Engineer: The target is 2-iminobutanoate/2-iminopropanoate deaminase: MKTVINTNNAPAPIGPYSQAIRAGNFLFASGQIAINPANGELVLDDIKTETKQVMENINAILTEAGIDFSHIVKTSIFLKDMQNFALVNEVYGTYFSDNFPARETVQVAALPKNVNVEITVTAFKP

The starting design is a 68-residue minibinder: GLSEAEREAQLIQKAEDVKAKLEAEGYEPTLSVEYWTSDKGNKYALARVRYKDKQGRPALFAFFQRLN

The predicted pose of the binder on its target:
Amino acid sequence: MKTVINTNNAPAPIGPYSQAIRAGNFLFASGQIAINPANGELVLDDIKTETKQVMENINAILTEAGIDFSHIVKTSIFLKDMQNFALVNEVYGTYFSDNFPARETVQVAALPKNVNVEITVTAFKP
Amino acid sequence: GLSEAEREAQLIQKAEDVKAKLEAEGYEPTLSVEYWTSDKGNKYALARVRYKDKQGRPALFAFFQRLN
């Protein structure tokens, strides 16, 4: 069974994708960038603030799906500049207590809308 | 629009409503609020409600708001 997840508390899709898809016990979220869903503007003040907006967009999607960060099994972190890793990781870490998800972090040539951070999550809840 | 104080009050009220609902369901949530000013001078708040679910796993609700 495949269910579309959609909330006004995360950035609206601007193309042929869903904010997330629930397939059985798994949730697959689209990569999130720091768009403020209330006004559609980018939040790029500094890397920590940018990362917080990204994580809050993920939080809104998880909440709409009836799950939370403890259900995340995999994250992918895409960075424009690997020198930002420590600050991004600091903010990211505040959303988990233990049982951390599997993760990759990679530097990329470009991200949508010239942002510095994009994070994608996969969650599992039996 | 809303003033900084009104935006802050709305943020805190959202977190308090979640905390109260969790308490009514038998959980022991805690609420904290983090404030900061970005490098561009914009003011932000992040309210977090942390608790342990029925299986003892950590859980979190968070509310993020630009105040100005």
């Amino acid at each position: 069974m495949k269910t579309v997840i959609n909330t006004n508390n995360a950035p609206a899709p601007i193309g042929p994708y869903s904010q997330a898809i629930r397939a059985g016990n798994f949730l697959f979220a689209s990569g999130q960038i720091a768009i403020n869903p209330a006004n559609g503007e980018l939040v790029l003040d500094d890397i920590k603030t940018e990362t917080k907006q990204v994580m809050e967009n993920i939080n809104a999607i998880l909440t709409e799906a009836g799950i939370d960060f403890s259900h995340i099994v995999k994250t992918s972190i895409f960075l424009k500049d690997m020198q930002n890793f420590a600050l991004v990781n600091e903010v990211y870490g505040t959303y988990f207590s233990d049982n951390f998800p599997a993760r990759e972090t990679v530097q990329v040539a470009a991200l949508p809308k010239n942002v510095n951070v994009e994070i994608t999550v996969t969650a599992f809840k039996p | 629009g809303l003033s900084e104080a009104e935006r802050e009050a709305q943020l805190i009220q959202k977190a308090e409503d979640v905390k109260a609902k969790l308490e009514a369901e038998g959980y022991e949530p805690t609420l904290s609020v983090e404030y900061w000013t970005s490098d561009k001078g914009n003011k932000y708040a992040l309210a977090r409600v942390r608790y342990k679910d029925k299986q003892g796993r950590p859980a979190l609700f968070a509310f993020f708001q630009r105040l100005n």

Where do they meet?

Analyst: The binder lays three strands against the target's helical face around T49, K52, Q53, E56 and T63. Binder S38, N42 and Y44 hydrogen-bond to D45 in a neighbouring target loop, W36 hydrogen-bonds to target T49, and E34 forms a salt bridge with target K52. Every structure and binding outcome here is computed, not measured.

Engineer: Binder loop residues D39 and K40 rest on target D46 and D45 respectively, with a backbone hydrogen bond from D39. Following D39F/K40E, how does the binder compare with the starting design?

Analyst: It is predicted to bind worse, with no reliable docked arrangement. Either change, or their combination, could be responsible. The starting design remains the current lead.

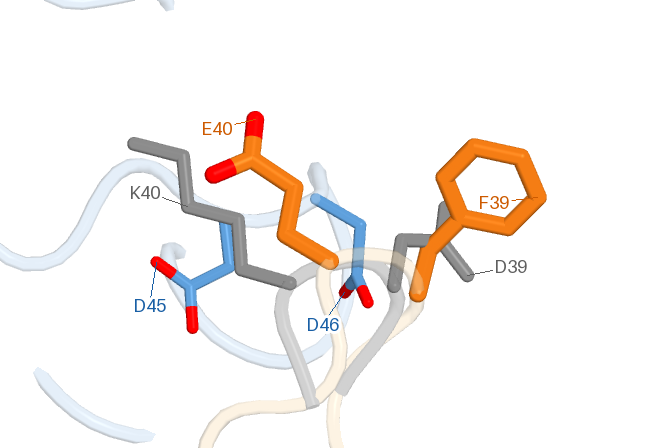
D39F/K40E beside target D45 and D46, with old side chains gray, new ones orange and target residues blue. Dashes in these pictures mark polar contacts in a single prediction; the discussion ignores those that don't recur across predictions.

Engineer: Binder A62, on the third strand, grazes target E56 and N59. What does A62E do to affinity?

Analyst: It reduces predicted affinity, and the placement becomes uncertain. A larger, negative side chain may be unwelcome so near target E56.

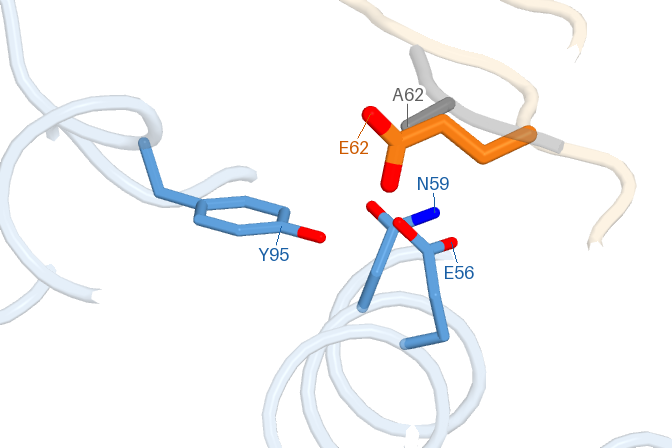
A62E with target E56, N59 and Y95.

Engineer: On that strand, F64 lies against target K52, Q53 and E56. Is F64L predicted to be an improvement?

Analyst: No, roughly equal. Leucine loses Q53 but still meets K52 and E56, so an aromatic ring seems dispensable.

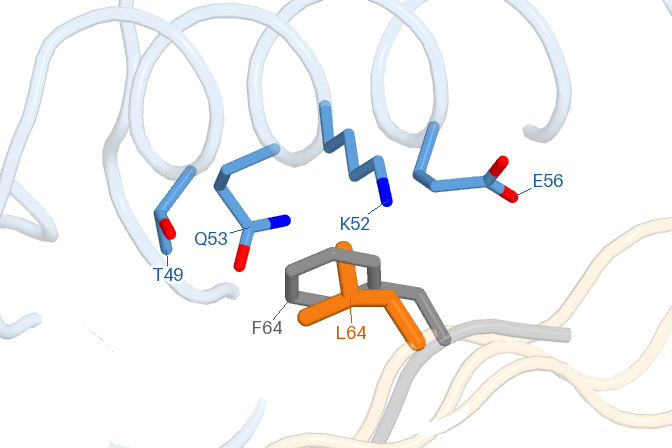
F64L with target T49, K52, Q53 and E56.

Engineer: Would N42Q/F64Y, altering that same phenylalanine and a second-strand hydrogen bond to target D45, make binding worse or better?

Analyst: Worse, in the prediction, and no convincing complex emerges. A longer amide might miss D45, or the added hydroxyl might fit poorly against the helix; this mutant cannot separate them.

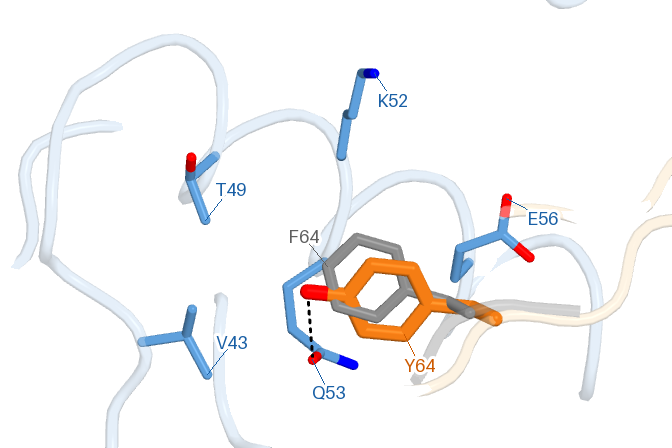
F64Y with target V43, T49, K52, Q53 and E56.

Engineer: Binder L60, on the third strand, only brushes target N59 and Y95. Is binding worse or better with L60K?

Analyst: Neither, as modelled. Lysine just skims Y95, apparently trading one marginal contact for another.

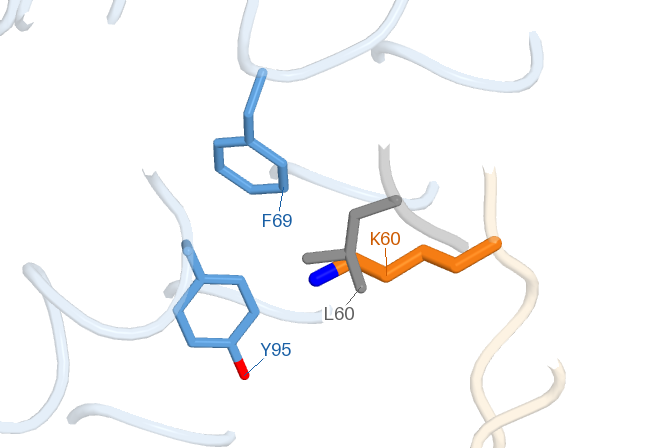
L60K with target F69 and Y95.

Engineer: Binder K40 leans on target D45, while second-strand R48 has glancing contact with target T94 and Y95. How does K40R/R48L compare with the current lead?

Analyst: It is expected to bind comparably. Arginine preserves the positive charge against D45, and leucine makes no lasting target contact. R48 seems to contribute little in this design.

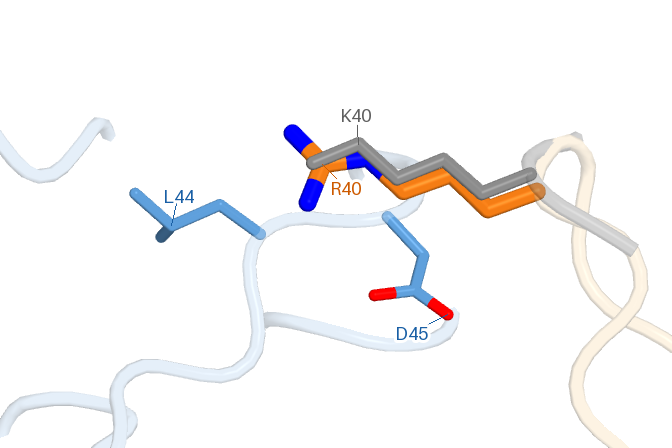
K40R with target L44 and D45.

Engineer: Binder N42 hydrogen-bonds to target D45, and third-strand R57 has no consistent partner. What does N42D/R57K do to affinity?

Analyst: It lowers computed affinity, leaving no trustworthy binding geometry. Aspartate would replace a hydrogen-bond donor with a negative charge beside D45, a plausible cause, though R57K is not ruled out.

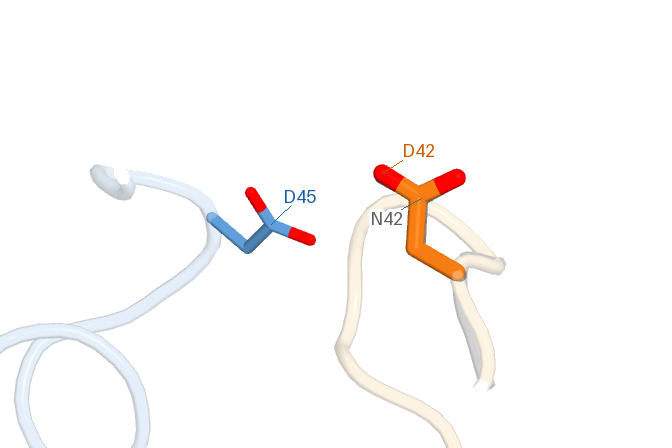
N42D with target D45.

Engineer: Is L60I, at the leucine lightly touching target N59 and Y95, an improvement?

Analyst: No, the prediction is about level. Isoleucine only brushes N59, so rearranging the same bulk seems to add nothing.

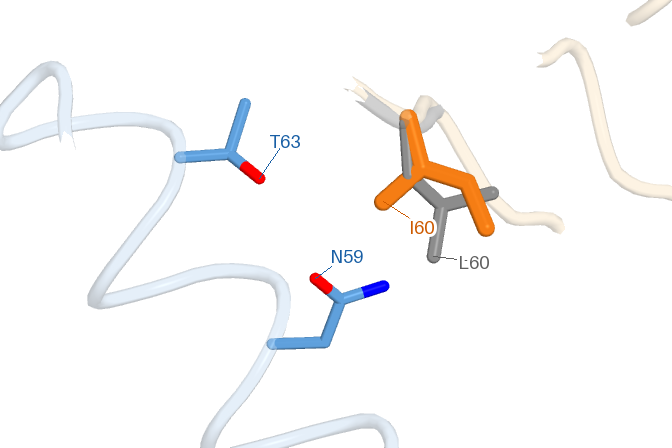
L60I with target N59 and T63, the old binder overlaid on the new pose.

Engineer: Binder D39 hydrogen-bonds through its backbone to target D46, putting like charges close together. Would D39K make binding worse or better?

Analyst: Neither, by the calculation. Lysine removes the like-charge pairing and keeps the packing and hydrogen bond. The backbone probably matters more than the charge here.

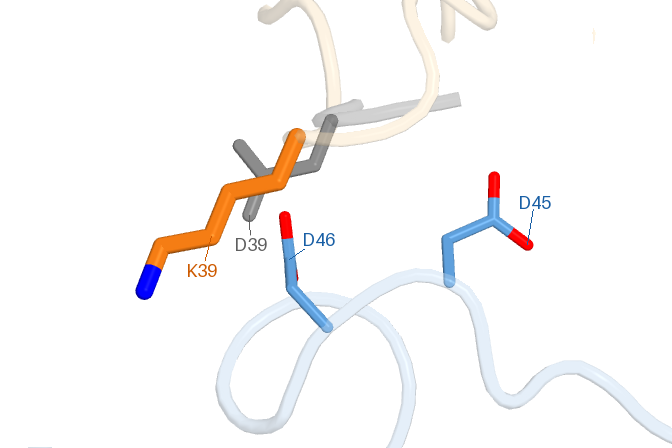
D39K with target D45 and D46.

Engineer: Binder S38, on the first strand, and Y44, on the second, both hydrogen-bond to target D45. Y44 also rests against target V43 and T49. Is binding worse or better with S38D/Y44W?

Analyst: Predicted binding is worse, without a dependable fit. Both hydroxyls that served D45 are gone, replaced by a negative charge and a bulkier ring. Either could do the damage.

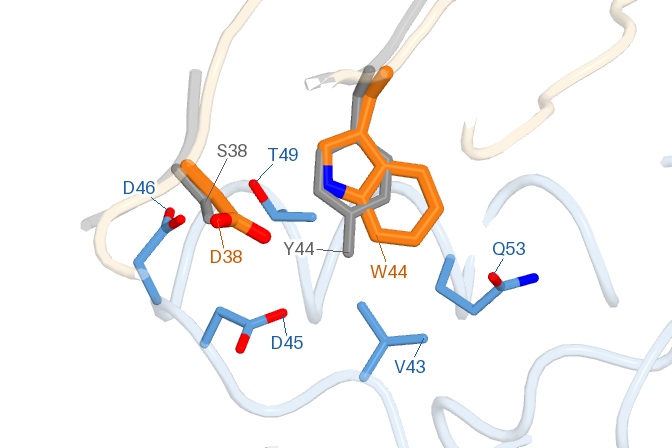
S38D/Y44W with target V43, D45, D46, T49 and Q53.

Engineer: How does K40R alone, at the lysine lying on target D45, compare with the current lead?

Analyst: It binds comparably in the model. Arginine sits against D45 too, as suits a conservative swap.

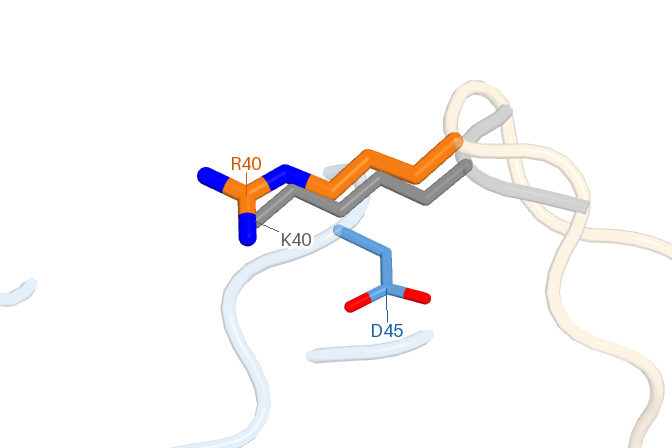
K40R with target D45.

Engineer: And what does K40E do, reversing the charge at that same contact?

Analyst: It leaves predicted affinity essentially alone. Glutamate still packs on target D45 despite their like charges, although binder F64 loses contact with target K52. Position 40 appears tolerant, so K40E by itself does not explain the D39F/K40E result.

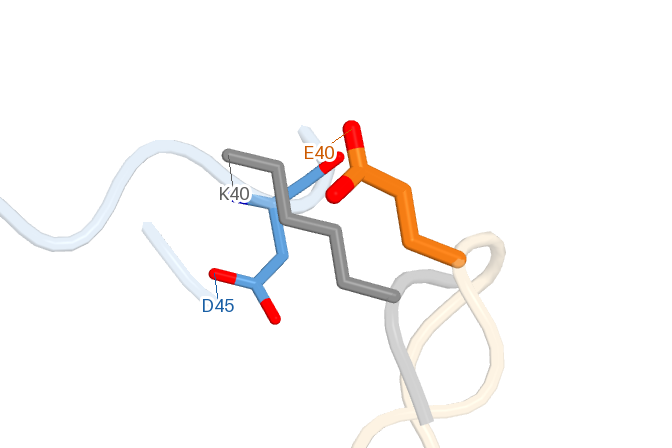
K40E with target D45.

Engineer: Is K40R/R57L an improvement, changing the lysine on target D45 and the arginine without a steady partner?

Analyst: No, it is computed to be roughly equal. R40 keeps the D45 contact, and L57 finds no stable partner either. The starting design is still the current lead.

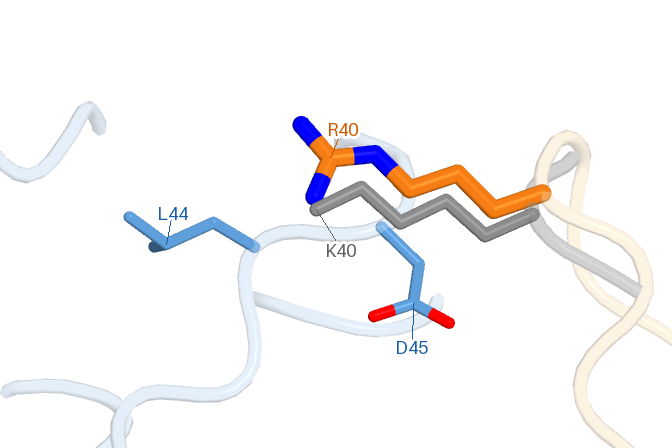
K40R with target L44 and D45.

Engineer: Would L60Y, at the leucine grazing target N59 and Y95, make binding worse or better?

Analyst: Far better, the model predicts, and this mutant becomes the current lead. Tyrosine hydrogen-bonds to target E56, packs against E56 and N59, and makes backbone hydrogen bonds to N59 and T63. Elsewhere, binder W36 gains packing on target T49, L46 reaches target K52, and R57 comes near target K125. A rigid ring tipped with a hydroxyl may anchor the strand as leucine, isoleucine and lysine do not.

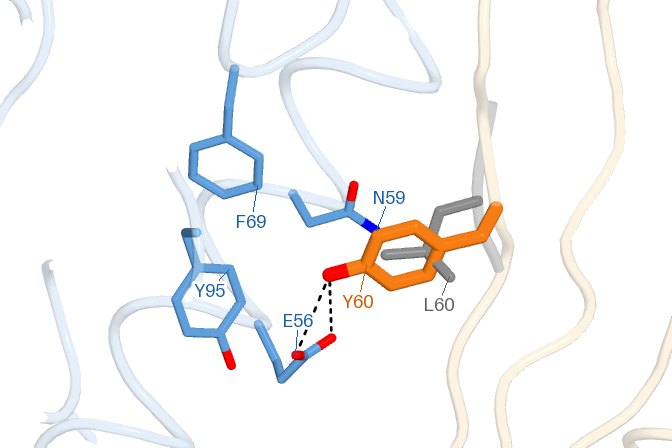
L60Y with target E56, N59, F69 and Y95, the old binder overlaid on the new pose.

Engineer: Binder Q65, on the third strand, has only faint contact with target N36. Is binding worse or better with Q65R?

Analyst: It is predicted to be far worse than the current lead. Arginine holds no steady target contact, but losing so faint a touch hardly explains the drop.

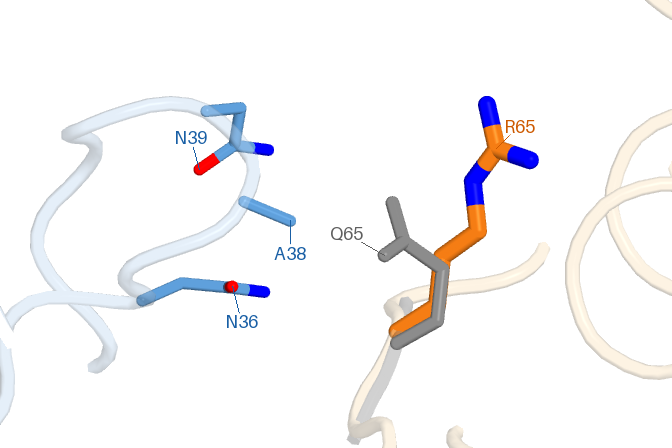
Q65R with target N36, A38 and N39.

Engineer: In the current lead, Y60 engages target E56, N59 and T63, while F64 packs on target K52 and Q53 and hydrogen-bonds through its backbone to target N36. How does Y60V/F64I compare?

Analyst: It is expected to bind far worse. Isoleucine keeps those contacts and adds E56, whereas valine loses the hydrogen bonds and merely skims N59 and T63. That suggests losing tyrosine is the main cost, though the changes come together. The L60Y mutant stays the current lead.

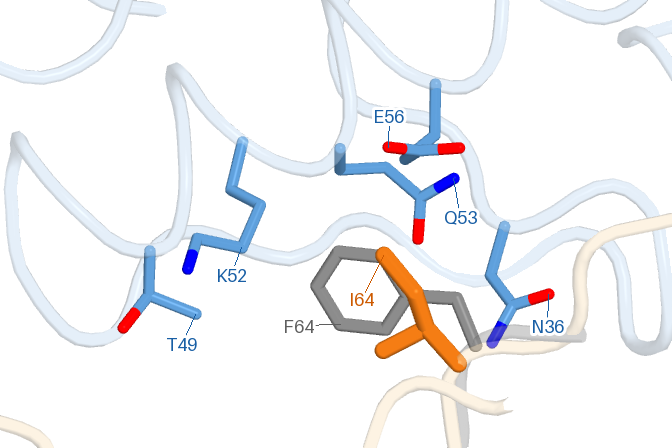
F64I with target N36, T49, K52, Q53 and E56.

Engineer: Binder R57 now presses against target K125, positive against positive, and its neighbour P58 grazes target D68. What does R57S/P58E do to affinity?

Analyst: It raises predicted affinity greatly, and both changes join the current lead. Serine hydrogen-bonds to target K125 and the backbone of G66, and packs on I67. Glutamate rests on target D68 and makes a backbone hydrogen bond to it. Relieving repulsion may help, as may freeing the backbone NH that proline lacks, but neither change can be credited alone.

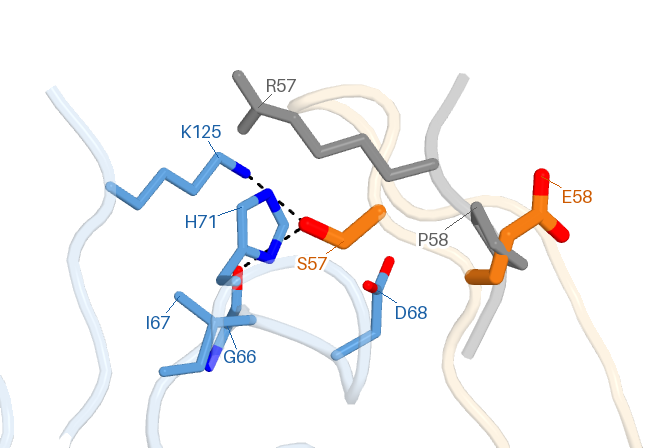
R57S/P58E with target G66, I67, D68, H71 and K125.

Engineer: Which design is best overall?

Analyst: R57S/P58E/L60Y, with a confidently modelled interface and far better predicted binding than the start: GLSEAEREAQLIQKAEDVKAKLEAEGYEPTLSVEYWTSDKGNKYALARVRYKDKQGSEAYFAFFQRLN

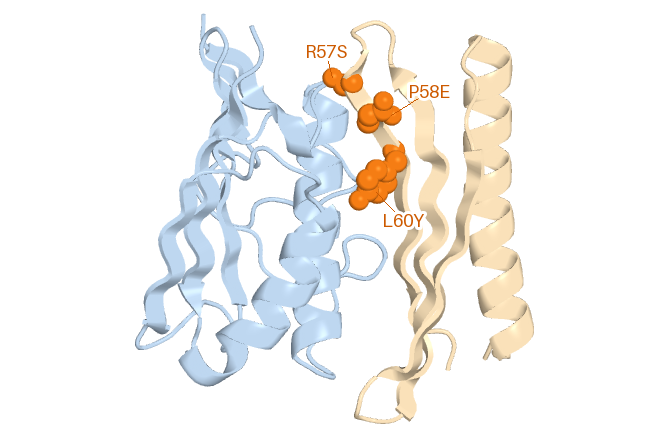
The final complex, with the target pale blue, the binder pale orange and side chains differing from the start as orange spheres.

Engineer: What does this target want from a binder?

Analyst: The predictions favor tyrosine at binder position 60, engaging target E56, N59 and T63. Alongside it they favor serine at 57 with glutamate at 58, meeting the target loop from G66 to D68 and K125.

At the other end, they favor keeping the neutral donors S38, N42 and Y44 around target D45. Along the helix, the best design retains W36 on target T49 and K52, E34 paired with K52, and nonpolar L46 and F64, though leucine also serves at 64 in the starting design. Binder R48, dispensable at first, ends up forming a salt bridge with target E56 and a hydrogen bond with Y95.

Binder positions 39 and 40 each tolerate a charge reversal. The predictions argue against A62E, Q65R and the pair D39F/K40E and, less certainly because other changes accompany them, against aspartate at 38 or 42 and valine at 60.